Substitutions in a nanobody against Staphylococcus aureus RNA polymerase subunit epsilon

The starting design is a 121-residue nanobody that sits across strands and a helix of the epsilon subunit of Staphylococcus aureus DNA-directed RNA polymerase. Every structure and binding effect described here is computed, not measured.

Target: MAVFKVFYQHNRDEVIVRENTQSLYVEAQTEEQVRRYLKDRNFNIEFITKLEGAHLDYEKENSEHFNVEIAK

Starting design: EVQLVESGGGVVQPGGSLRLSCAASGFTDRILEEYWYRQAAGIERELIASIERSGEKLYVKSVKGRFTISRDNSENTMYLQMNSLRAEDTGLYYCATLTYSRETRKTTEHWGQGTLVTVSS

Backbone model:
């Protein structure tokens, strides 16, 4: 199991600008599982990166908005 | 090739201020996140501030309220404004970026060489 940080925008009529990129966290075994878990969210997924080590600790310890969803 | 060059380090008295700069070249629209790290003698490198592509900022508690990360997208330059400096802020400061390659679908972290900050009375 690993924590993935997902960068996305909503896949609607909104103008695509990089300042509208949002992020969320998903725990899964693989990136493919993350994509499958998010399939019905109507997201335009820009990037998925594995969050581990010091980066994971940093976000866990310092972000008030750190909320990990669990993919099944 | 991505290059990061830090500048703005120096010697300052406690309570003083410095502004670090990190100039980036070799990319513009592939940057996901930007970071400042610091390393004091005998201690592992510590991630202290970050800014996401969206502009959201995050800091460790030891610098929150004293340091401000910012980015000027028109100049591809990131800054760290350091106020109310303390002796324990002494160290080598590195900028870093996380980039994404559409070709390989992988992320890569790039690092600068570091700029030295010394806070001494």

Residues are numbered sequentially along each chain, not by an antibody scheme, and all substitutions are in the binder. On the strands, binder L32 covers target F7 and F47, binder Y100 also meets F47, and binder E33 and E52 form salt bridges with target K5. Along the helix, binder Y35 and Y37 contact target H55, while binder L47, S50, L58 and V60 surround target Y58.

(1) L58I with E103L renders the binder neither more nor less potent in predicted binding. Isoleucine, an isomer of leucine, keeps the backbone hydrogen bond to target Y58 and the packing against target Y58, E59, N62 and S63. Binder position 103 makes no lasting contact with either side chain. The starting design is retained.

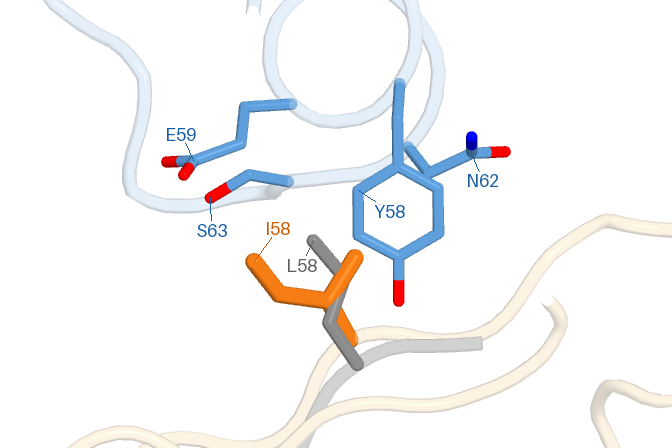
L58I beside target Y58, E59, N62 and S63, with the old side chain gray, the new one orange and target residues blue. Here and below, any dashes link polar atoms that lie close in one sampled model; the description keeps to bonds found in a majority of the models.

(2) Taken together, E33Q, Y35S, E52Q and Y59M appear binding-neutral in the model. The pose changes, however. Both salt bridges to target K5 disappear, as does the packing of binder residue 35 on target H55. Binder Q33 now meets target N67 and V68, and binder Q52 hydrogen-bonds to target K60 and F66. These contacts may offset the losses, but the mutant is not kept.

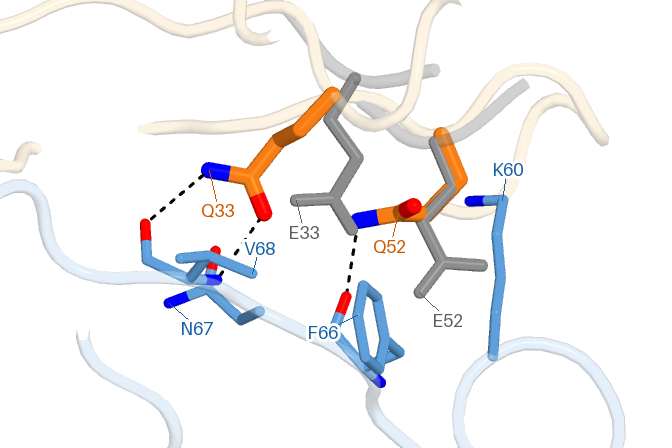
E33Q and E52Q with target K60, F66, N67 and V68, the old binder superimposed on the new pose.

(3) As a variant of the starting design, the R53E, S54Y, Y59E mutant is a weaker predicted binder. Binder Y54 gains packing against target R18, E19 and T21, but binder E53 only grazes R18 despite its opposite charge. Binder L32 and E33 also leave target F7, and binder E52 loses its hydrogen bond to target S23, which may outweigh the gain.

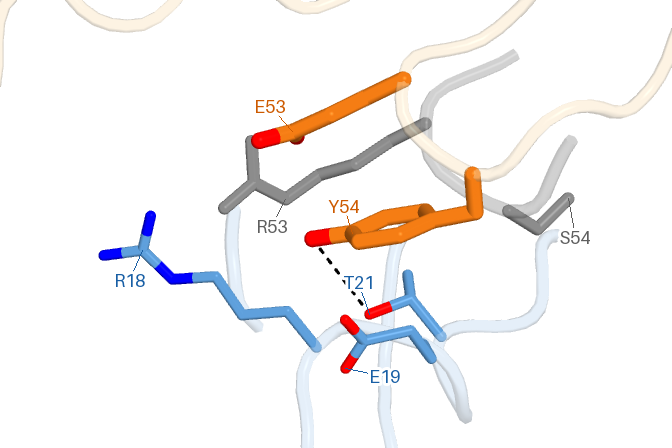
S54Y and R53E near target R18, E19 and T21.

(4) S50Y with Y59M renders the binder far less potent in predicted binding. No reliable pose emerges. Binder S50 had hydrogen-bonded to and packed against target Y58, whereas binder Y59 hardly reached the target, so crowding by the new ring at position 50 is a plausible cause.

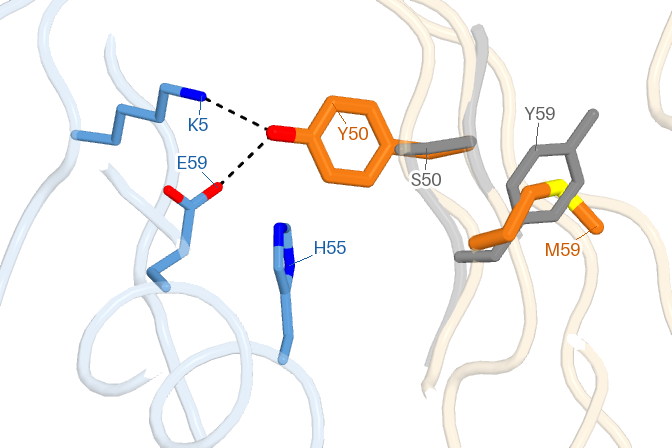
S50Y and Y59M with target K5, H55 and E59, the old binder overlaid on the new pose.

(5) As a pair, Y100V and E109M appear to disfavor binding in the model. Binder V100 still rests on target F47, but position 109 gives up a marginal contact with target H55. The hydrogen bond from binder Y37 to H55 and the packing of binder E33 on target F7 also vanish, so the cost may be indirect.

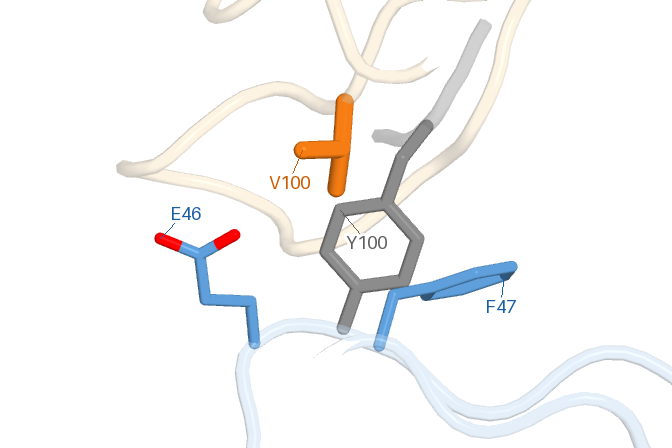
Y100V beside target E46 and F47.

(6) The Y35H, R53E, L58H variant is predicted to be a far weaker binder than the starting design. It cannot be placed on the target with confidence. The original side chains lay against target H55, R18 and the surface around Y58, respectively, and the more polar histidines may be poor replacements along the helix.

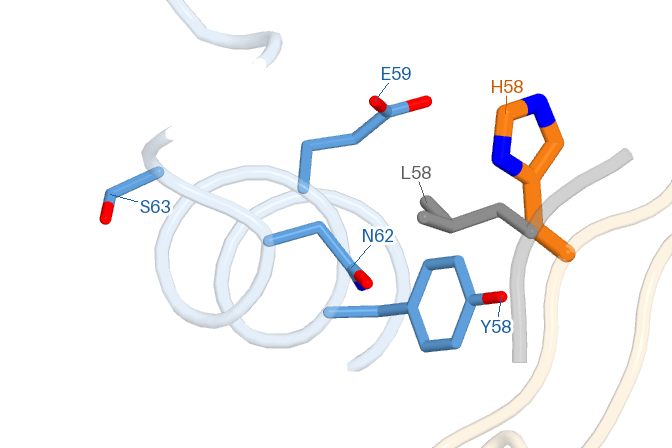
L58H with target Y58, E59, N62 and S63.

(7) Combining S54K, L58F, Y59S and E109N is expected to render the binder far less potent. The pose is uncertain, leaving no new contacts to interpret. Of the replaced residues, only binder L58 was closely engaged, which suggests, without proving, that an aromatic ring fits its site poorly.

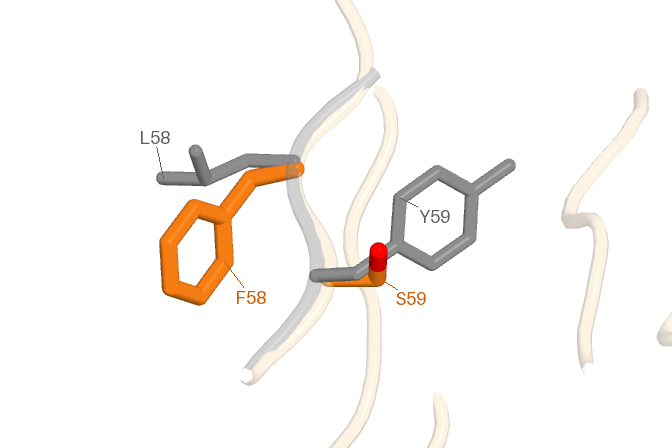
L58F and Y59S, with the old binder laid over the new pose and no target residue near enough to draw.

(8) Together, Y35L, E52N and L58W appear to disfavor modelled binding strongly. No dependable pose results. Binder position 52 loses the charge that paired with target K5, position 35 loses the ring that met target H55, and tryptophan may be too bulky beside target Y58. Any of these could contribute. The starting design remains the best design so far.

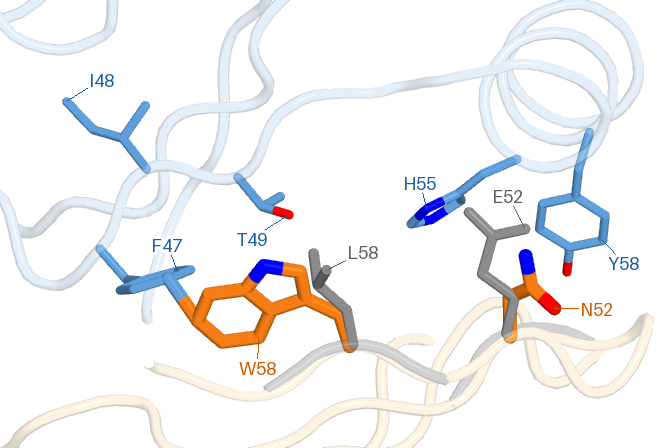
L58W and E52N with target F47, I48, T49, H55 and Y58, the old binder superimposed on the new pose.

(9) As a variant of the best design so far, the L32F, S50N mutant is a stronger predicted binder. Binder F32 keeps target F7 and F47 and extends to target T21 and E46, while binder N50 preserves the serine's contacts with target Y58. Binder K61 adds a backbone hydrogen bond to target N62. Broader coverage of the aromatic patch may explain the gain, and both substitutions are carried forward.

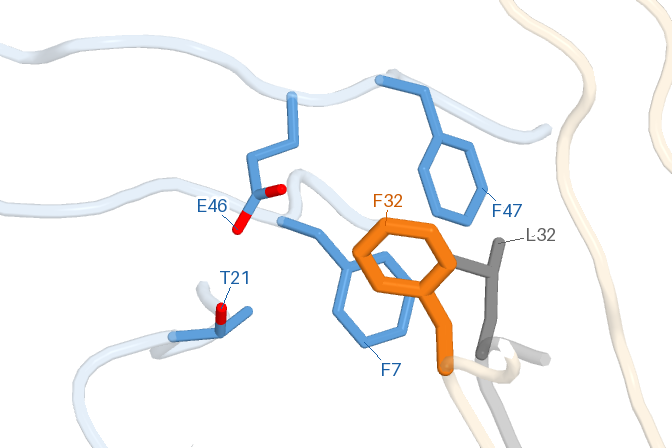
L32F among target F7, T21, E46 and F47.

(10) N50S, E56R and R105G render the binder more potent in predicted binding. Where binder E56 had no stable contact, R56 hydrogen-bonds to target S23 and H65 and lies against H65. Its length and hydrogen-bond donors make it the likeliest contributor, since the restored binder S50 holds target Y58 as before and position 105 stays unengaged. This mutant becomes the best design so far.

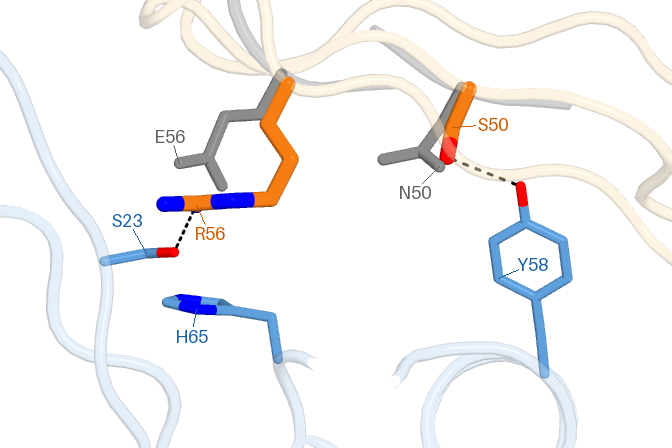
N50S and E56R with target S23, Y58 and H65.

(11) As a set, F32L, S54N, R56I and Y100V appear to disfavor binding sharply in the model. Binder I56 loses the arginine's hold on target S23 and H65, binder L32 no longer reaches target T21 or E46, and a salt bridge from binder R30 to E46 breaks. Binder V100 keeps target F47. New contacts between binder N54 and target T21 seem not to compensate.

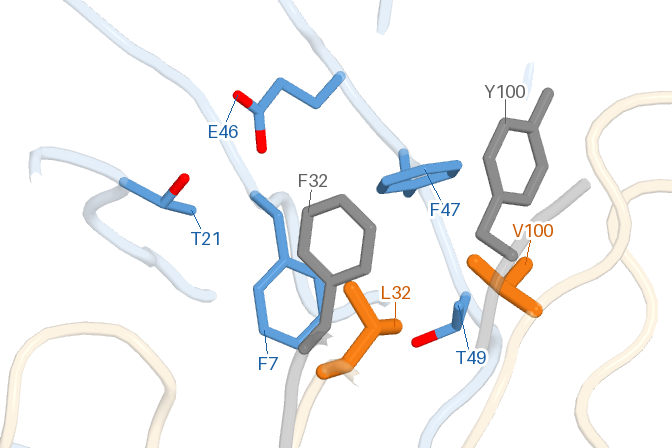
F32L and Y100V near target F7, T21, E46, F47 and T49.

(12) Relative to the best design so far, the F32L, R56I, E109Y mutant is a much weaker predicted binder. Binder L32 retains only target F47, and binder I56 touches target H65 without the arginine's hydrogen bonds. The bridge from binder R30 to target E46 again breaks, although binder Y109 gains a hydrogen bond and packing with target H55. Mutant 10 remains the parent.

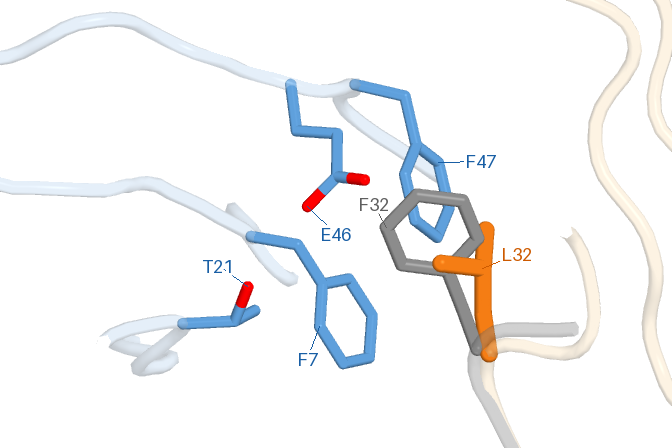
F32L with target F7, T21, E46 and F47.

(13) F32L, L58I, Y100V and T107G render the binder slightly more potent in predicted binding. Binder L32, I58 and G107 each give up some contact, and V100 keeps target F47. The gain may arise elsewhere, as binder R30, L47 and L98 pick up target T21, H55 and F7, respectively. All four substitutions are kept. Because F32L and Y100V are tolerated here, R56I becomes the likeliest cause of the losses in mutants 11 and 12.

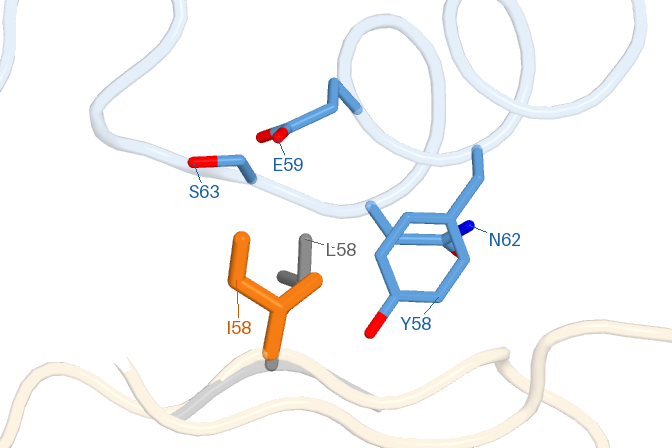
L58I against target Y58, E59, N62 and S63.

(14) In combination, E52Y, R53Y and R102H appear to disfavor computed binding. Binder Y52 hydrogen-bonds to target K5, S23 and Y25 but cannot form the glutamate's salt bridge with K5. Binder residue 53 shifts from target T21 to R18 and E19, and position 102 stays unengaged. The lost charge pair, or the new approach of binder R30 to the like-charged target R18, may be responsible.

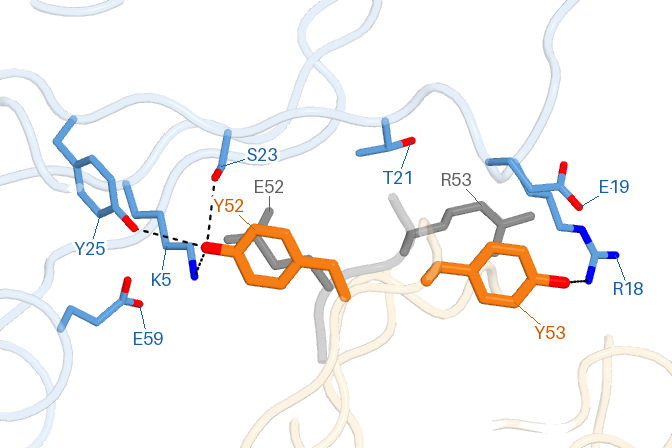
E52Y and R53Y with target K5, R18, E19, T21, S23, Y25 and E59.

The best design overall is mutant 13, which has a confidently modelled interface and is predicted to bind far better than the starting design. Its net substitutions are E56R, L58I, Y100V, R105G and T107G.

Final design: EVQLVESGGGVVQPGGSLRLSCAASGFTDRILEEYWYRQAAGIERELIASIERSGRKIYVKSVKGRFTISRDNSENTMYLQMNSLRAEDTGLYYCATLTVSRETGKGTEHWGQGTLVTVSS

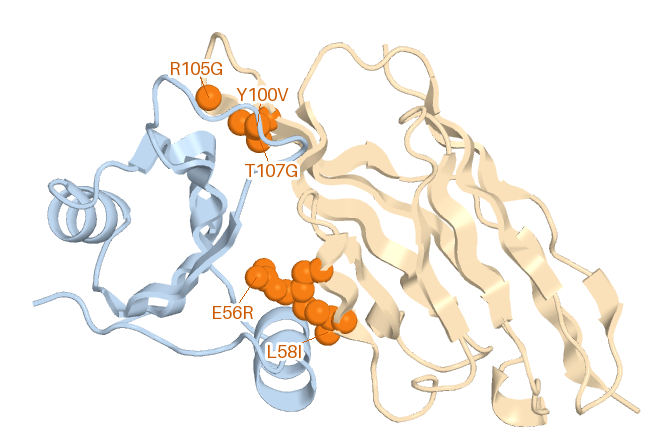
The final complex, with the target pale blue, the binder pale orange and side chains that differ from the start as orange spheres.

On the target's strands, the predictions favor hydrophobic cover for F7 and F47, supplied by leucine or phenylalanine at binder position 32 with support from binder L98 and V100. In this pose they favor glutamates at binder positions 33 and 52, facing target K5, and arginine at 56, reaching target S23 and H65. Along the helix, they favor binder Y35 on target H55 and, around target Y58, a small polar serine or asparagine at binder position 50 and leucine or isoleucine at 58.

The predictions disfavor designs with rings at binder positions 50 or 58, isoleucine at 56, tyrosine at 52 or glutamate at 53, although each was tested only alongside other substitutions. Extra contacts at the edge of the site do not appear to repay the loss of central ones.